Designing a minibinder for a Bacteroidota dehydrogenase

The target, a dehydrogenase from Bacteroidota or possibly one domain of it: MIRKVLTNYIEGRNNGDTARLSSAFHPQADLRSRDEKTGKLMIWPIADYISRFTPGAKINCTGKIISINIAGNAAQAKIKLYYPDKTYADYFNLLKIDEKWVIASKIFSIYPAHQ

The starting binder, 92 residues long: MEKVPSLTIELTDRKSGDTAIYMLNMADLEGIEKDKDGNVKAIRDKNGSVLPITPEKIHKILNKHGVKIDLEKLINDYDVKVSYTESDDIFN

Co-folded model of the target and the binder:
Amino acid sequence: MIRKVLTNYIEGRNNGDTARLSSAFHPQADLRSRDEKTGKLMIWPIADYISRFTPGAKINCTGKIISINIAGNAAQAKIKLYYPDKTYADYFNLLKIDEKWVIASKIFSIYPAHQ
Amino acid sequence: MEKVPSLTIELTDRKSGDTAIYMLNMADLEGIEKDKDGNVKAIRDKNGSVLPITPEKIHKILNKHGVKIDLEKLINDYDVKVSYTESDDIFN
Repeated sequence: MIRKVLTNYIEGRNNGDTARLSSAFHPQADLRSRDEKTGKLMIWPIADYISRFTPGAKINCTGKIISINIAGNAAQAKIKLYYPDKTYADYFNLLKIDEKWVIASKIFSIYPAHQ
Repeated sequence: MEKVPSLTIELTDRKSGDTAIYMLNMADLEGIEKDKDGNVKAIRDKNGSVLPITPEKIHKILNKHGVKIDLEKLINDYDVKVSYTESDDIFN
């Protein structure tokens, strides 16, 4: 189910559980954002993103699933990540491949805390 | 939290000017040599060999990280900038 995949993302990242985090994504997935300094596209291949986490290290962050919209074998989802000083808005594109849902891509932006 | 080093590879399409910046981990690299402006001058591999920044080397790094660009297109169509960054603000 999609909610379980998103929970694996949230709890995987927040607990440094890199195996659980990795399980939420397709191996060829990536994360993308707009670089604030240059306005240019930044791309993190999924393995490179995951490698930035320290196994077992906890992150002071609360993740909440905001929405899930499903159309056949495709879905989109929104998650907010609340840190003490900032909030990320994550948008996910998911696909059902080989009878399981995986995140195929994520885009995101950052807000000041309390938005 | 320790700063996390990244090798960045910036590809600019010469015709359109469109730019993509790839953020890659350092897992396959032992070290980076920089020039006085902070640009990556050479990459040291796992065996300690100094590898100058060449299109062939950039192509291999990109492919290993899942970025599939044909070598001939990389040479002919893109301007390439390689740099090194460290950040403790990486979790999104």

The binder's second strand pairs with target L41 and I43 through backbone hydrogen bonds. Nearby, a target helix presents D48, S51 and R52, and the binder's C-terminal tail reaches an aromatic patch around target Y49, Y83, Y88 and F108. All structures and binding outcomes here come from computation, and none has been measured. Below, target residues are labelled as such, and all others belong to the binder. The starting design serves as the current lead until a variant improves on it.

1. Y22G/L24I/F91T alters the second strand and the tail. Y22 rests on target I43, L24 on target P45 and D48, and F91 on target R52, F53 and I59. The set is predicted to be strongly damaging. No reliable bound arrangement emerges, perhaps because two aromatic rings are lost and glycine loosens the strand.

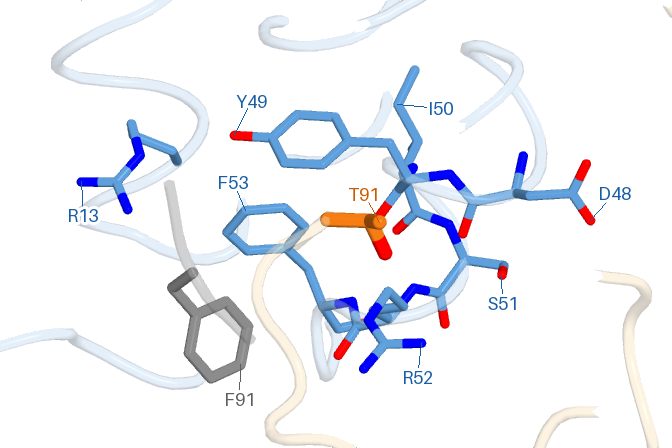
F91T overlaid on the earlier design's pose, with the old side chain gray, the new one orange, and target residues including R13, R52 and F53 blue. Here and below, any dashes link polar atoms that lie close in one sampled model; the text counts only contacts that most of the models share.

2. In S6E/A20V/L24Y/F91H, the same L24 and F91 change along with S6, which hydrogen-bonds to target R52, and A20, which grazes target L41 and I43. Binding is predicted to weaken greatly. The binder cannot be placed with confidence, so no contacts point to a cause.

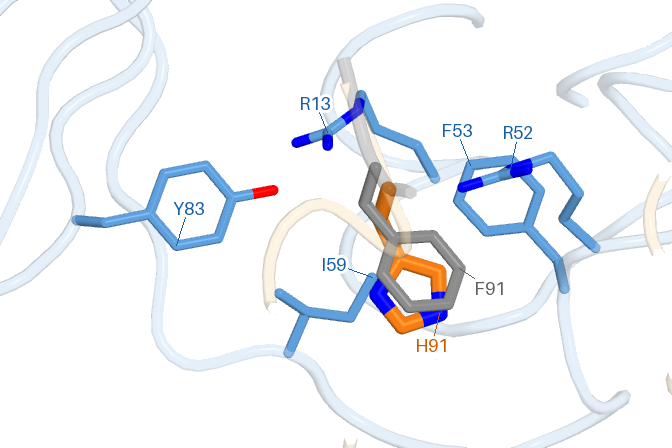
F91H beside target R13, R52, F53, I59 and Y83.

3. T19Y/A20Y/N25T/N92Y replaces the peripheral A20, T19 on target K40, N25 on target D48 and S51, and N92 on target Y88 and F108. The combination is predicted to be highly deleterious. Y92 gains packing on target W44 and I110, but E10 loses its salt bridge to target K40, and I21 its backbone bond to target L41. The adjacent tyrosines at 19 and 20 may distort the strand pairing.

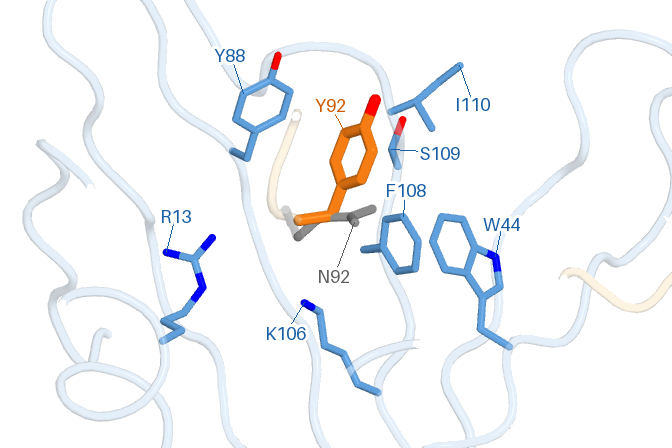
N92Y among target W44, Y88, K106, F108 and I110.

4. The next edits are T19V/M23R/H65Y/L71V. T19 touches target K40, M23 lies against target M42 and W44, H65 hydrogen-bonds to target D48, and L71 has no stable partner on the target. Together they are predicted to weaken binding sharply. The complex is left uncertain, though a charge in methionine's nonpolar setting is a plausible cost.

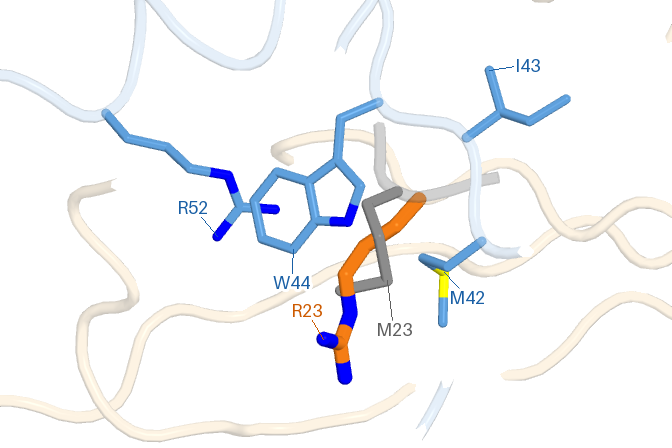
M23R near target M42, I43, W44 and R52.

5. V4A/A20L/Y22L/L24D changes V4, which leans on target R52, and three strand residues running past target L41, I43, P45 and D48. This is predicted to be severely damaging, and no dependable binding mode is found. Repulsion between D24 and target D48 may contribute.

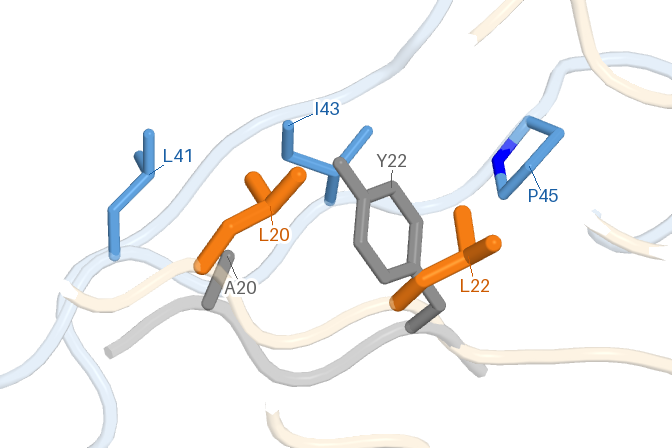
Y22L and A20L alongside target L41, I43 and P45.

6. E2K/V4I/N25S/N92F involves E2, which has no lasting target contact, V4 on target R52, N25 on target D48 and S51, and N92 on target Y88 and F108. The variant is predicted to be advantageous and becomes the current lead. F92 keeps that packing and adds target L31, W44 and Y49. I4 and S25 retain their predecessors' partners, and K2 brushes target T54. A nonpolar ring filling the aromatic patch is the likeliest explanation, although no edit is isolated.

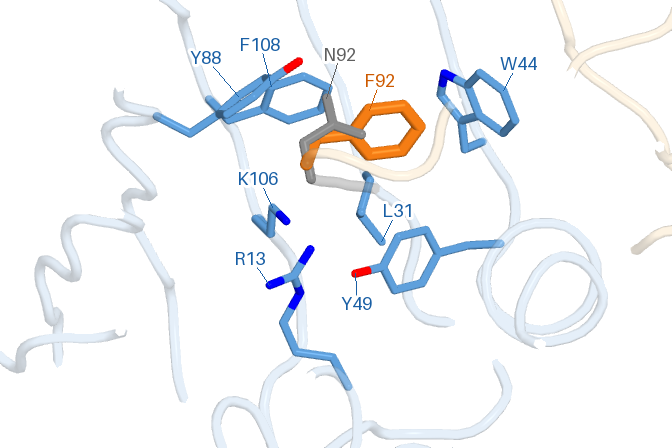
N92F among target L31, W44, Y49, Y88 and F108.

7. L24F/S25K/D89E/F92N edits L24 on target P45 and D48, S25 on target D48 and S51, D89 at the fringe of target R52, and F92 in the aromatic patch. It is predicted to weaken binding substantially. N92 does not pack against target L31, W44 or Y49, F24 leaves target P45, and K25 lacks serine's side-chain bond to the backbone of target D48. Losses in both regions probably add up.

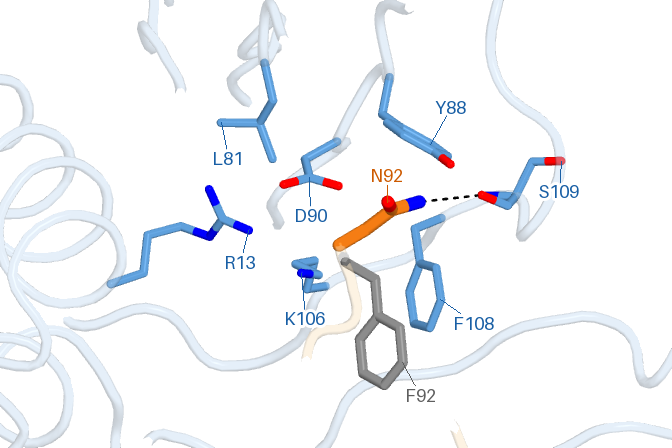
F92N near target Y88, D90, K106 and F108.

8. F91P removes a ring that, in the current lead, lies against target Y83, K86 and Y88. The edit is predicted to be neutral and is not kept. P91 meets target F53 and I59 instead, and its backbone bonds to target R13 and Y83. With F92 present, position 91 apparently need not be aromatic.

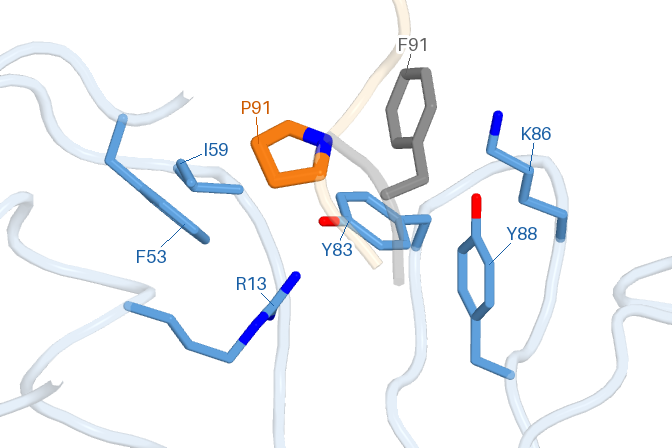
F91P with target R13, F53, I59, Y83, K86 and Y88.

9. K2H/M23Y/F92I replaces K2 near target T54, M23 on target M42 and W44, and the terminal ring in the aromatic patch. The result is predicted to be strongly deleterious. Y23 gains a hydrogen bond to target D35, but I92 packs only against target Y88 and F108, and S25 loses its bond to target S51. Isoleucine may be too short to span the patch.

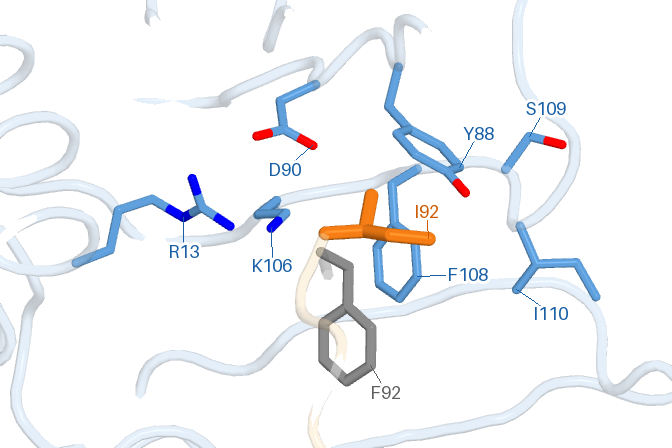
F92I near target R13, Y88, K106 and F108.

10. Y22F/M23W/S25R stays within the second strand, where Y22 touches target I43, M23 target M42 and W44, and S25 target D48 and S51. Binding is predicted to weaken markedly. F22 and W23 keep those partners, and W23 adds target R52, while R25 gives up side-chain contact with target D48. A long residue may fit poorly at 25, though the contacts hardly explain so large a drop.

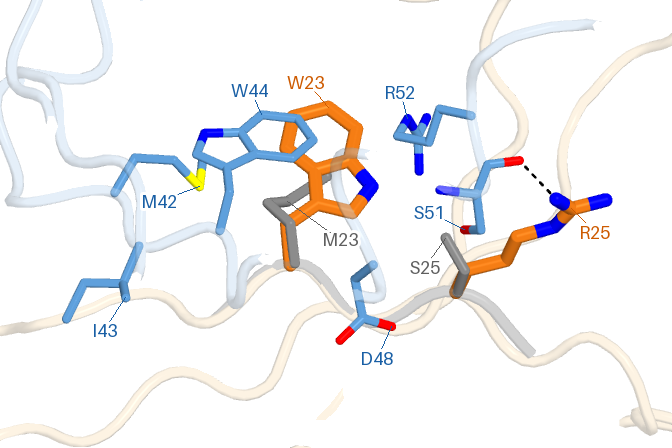
M23W and S25R facing target M42, W44, D48, S51 and R52.

11. S6T/I21M/D88S changes S6, hydrogen-bonded to target R52, I21, lying on target K40 and M42, and D88, which only skims target R52. These edits are predicted to strengthen binding, and all pass into the current lead. T6 and M21 preserve the earlier contacts, S88 has no steady one, and M23 gains packing on target I43. The strands may fit more snugly, but no single edit can take the credit.

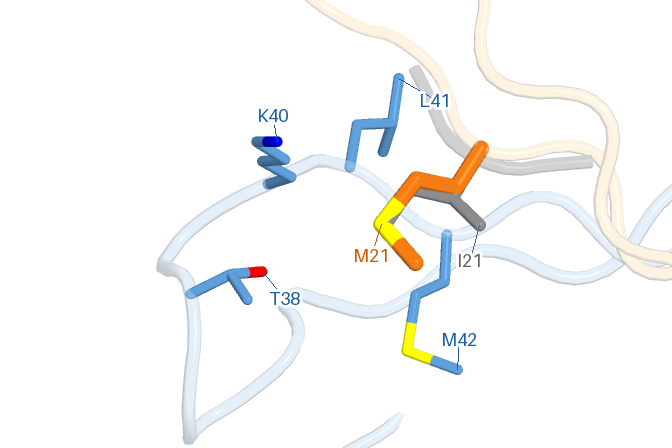
I21M beside target T38, K40, L41 and M42.

12. E10Q/L24H/S25W alters E10, which forms a salt bridge with target K40, and the L24 and S25 pair facing target P45, D48 and S51. The trio is predicted to be very damaging, with no trustworthy placement of the binder. Tryptophan may be too bulky to sit so close to the target helix.

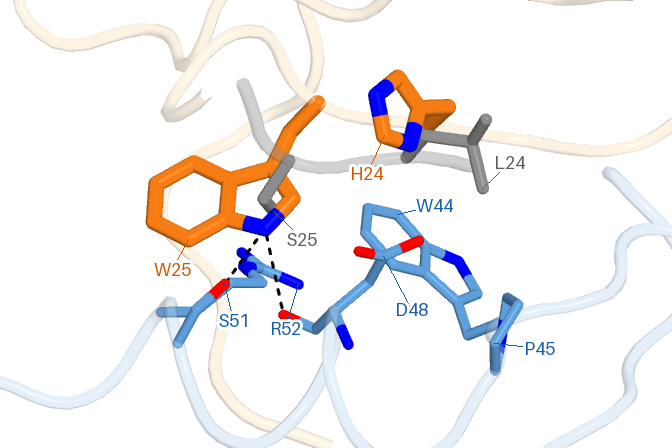
S25W and L24H near target P45, D48, S51 and R52.

13. Y22H/M23L/H65Y/F92N spans the interface: Y22 and M23 cover target M42, I43 and W44, H65 meets target D48, and F92 occupies the aromatic patch. It is predicted to weaken binding severely. The modelled complex is too uncertain to read, although removing the terminal ring is one likely factor.

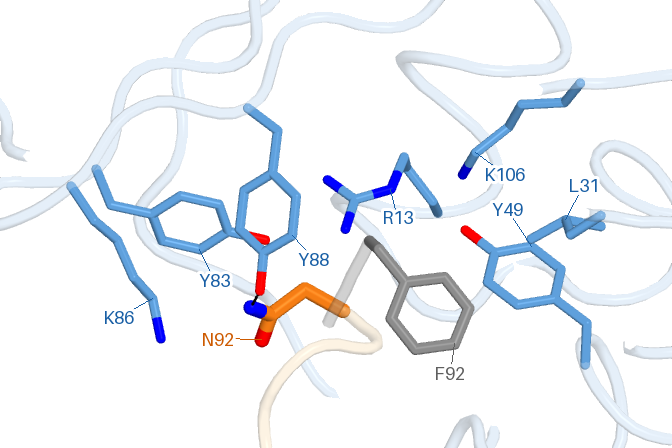
F92N with target L31, Y49, Y83, Y88 and K106.

14. I53L changes a loop residue that makes no consistent contact with the target. The edit is predicted to be beneficial and joins the current lead. L53 also stays off the target. Elsewhere, K2 gains a hydrogen bond to the backbone of target S51 and the F92 backbone gains one to target R13, while L24 leaves target D48 and F91 leaves target I59. The effect is presumably indirect, perhaps a small adjustment of the binder's fold.

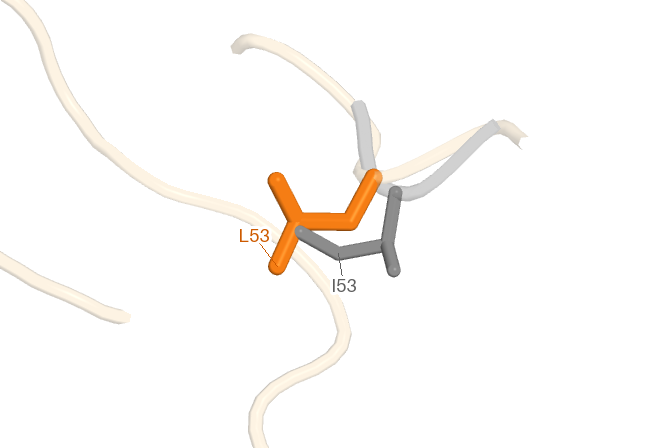
I53L, with no target residue near enough to draw.

15. E10D shortens the side chain that forms the salt bridge to target K40. It is predicted to be tolerated without any gain, so E10 stays. D10 falls out of contact, and M21 loses its packing on target M42. This salt bridge seems to contribute little, as is common for surface ion pairs.

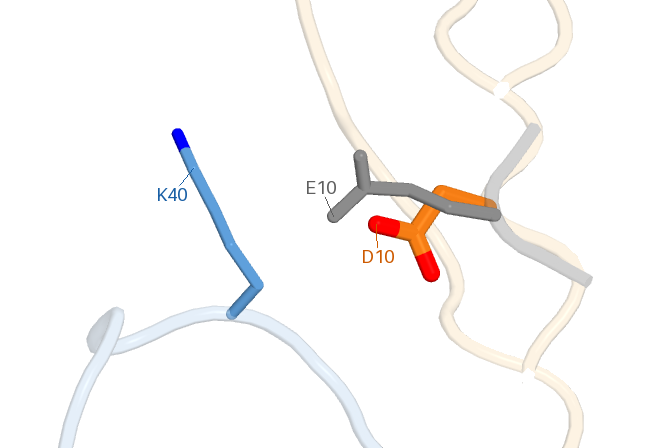
E10D and target K40.

16. K2E/M23L/S25K/F92N replaces K2 at target S51, M23 on target M42 and W44, S25 at target D48 and S51, and F92 in the aromatic patch. The set is predicted to be highly deleterious. E2 bonds to target T54 and L23 keeps methionine's partners. However, K25 stops packing on target D48, N92 stops packing on target L31, W44 and Y49, and I90 and F91 also shed contacts. As in trial 7, the edits at 25 and 92 are the main suspects.

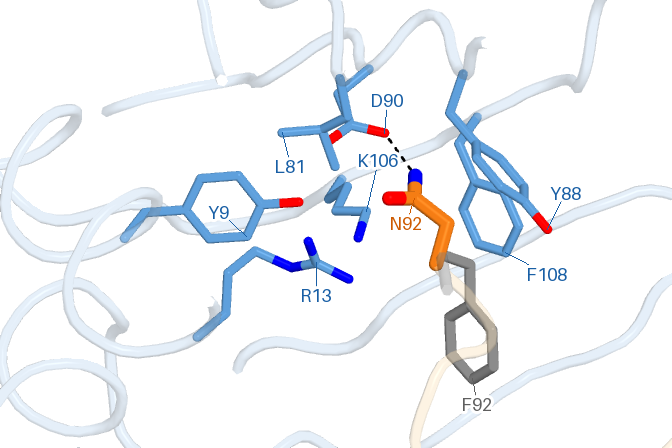
F92N near target Y9, R13, Y88, D90, K106 and F108.

17. L24D puts an acid in place of the leucine resting on target P45. Binding is predicted to weaken greatly, so L24 remains. D24 loses that packing and sits close to the like charge of target D48, while S25 rearranges its hydrogen bonds. Lost nonpolar contact and charge repulsion probably act together.

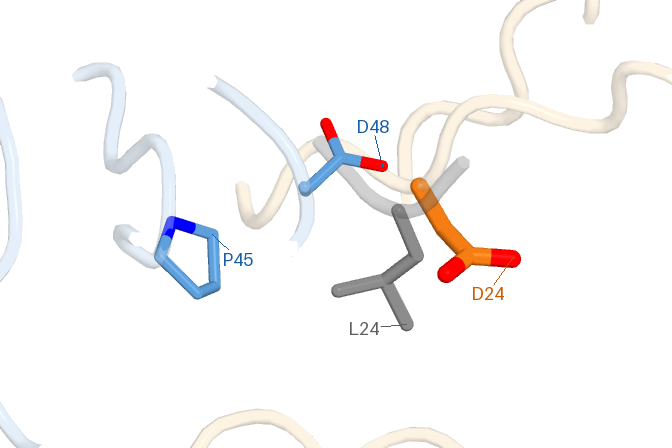
L24D beside target P45 and D48.

The best design is that of trial 14. It carries E2K/V4I/S6T/I21M/N25S/I53L/D88S/N92F and is predicted to bind far better than the start.

Its sequence: MKKIPTLTIELTDRKSGDTAMYMLSMADLEGIEKDKDGNVKAIRDKNGSVLPLTPEKIHKILNKHGVKIDLEKLINDYDVKVSYTESSDIFF

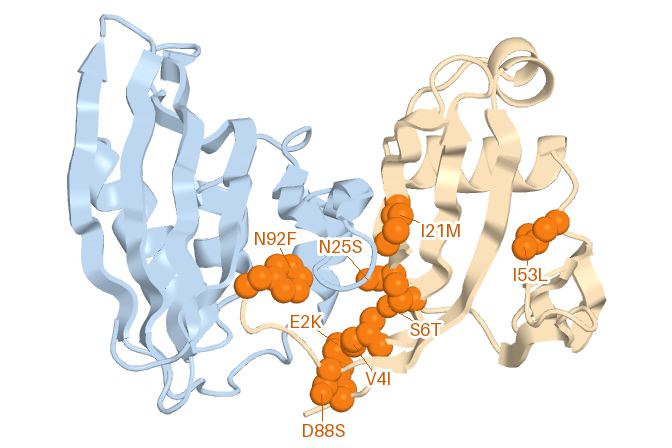
The final complex, with the target pale blue, the binder pale orange and side chains that differ from the start as orange spheres.

Against this target, the predictions favor a strand paired with target L41 and I43, with methionines at 21 and 23 covering target K40, M42 and W44, and Y22 over target I43. They favor leucine at 24, against target P45, and a small polar serine at 25 that hydrogen-bonds to target D48 and S51. H65 also meets target D48, while I4 and T6 engage target R52. In the tail, they favor phenylalanine at 92, spanning target L31, W44, Y49, Y88 and F108. There is some freedom at 10 and 91, where aspartate and proline respectively are predicted to be tolerated.

The clearest thing to avoid is an acid at 24, next to target D48. The predictions also disfavor long or bulky residues at 25, replacements for Y22, M23 or L24, and asparagine or isoleucine at 92, although that evidence comes from trials combining several edits.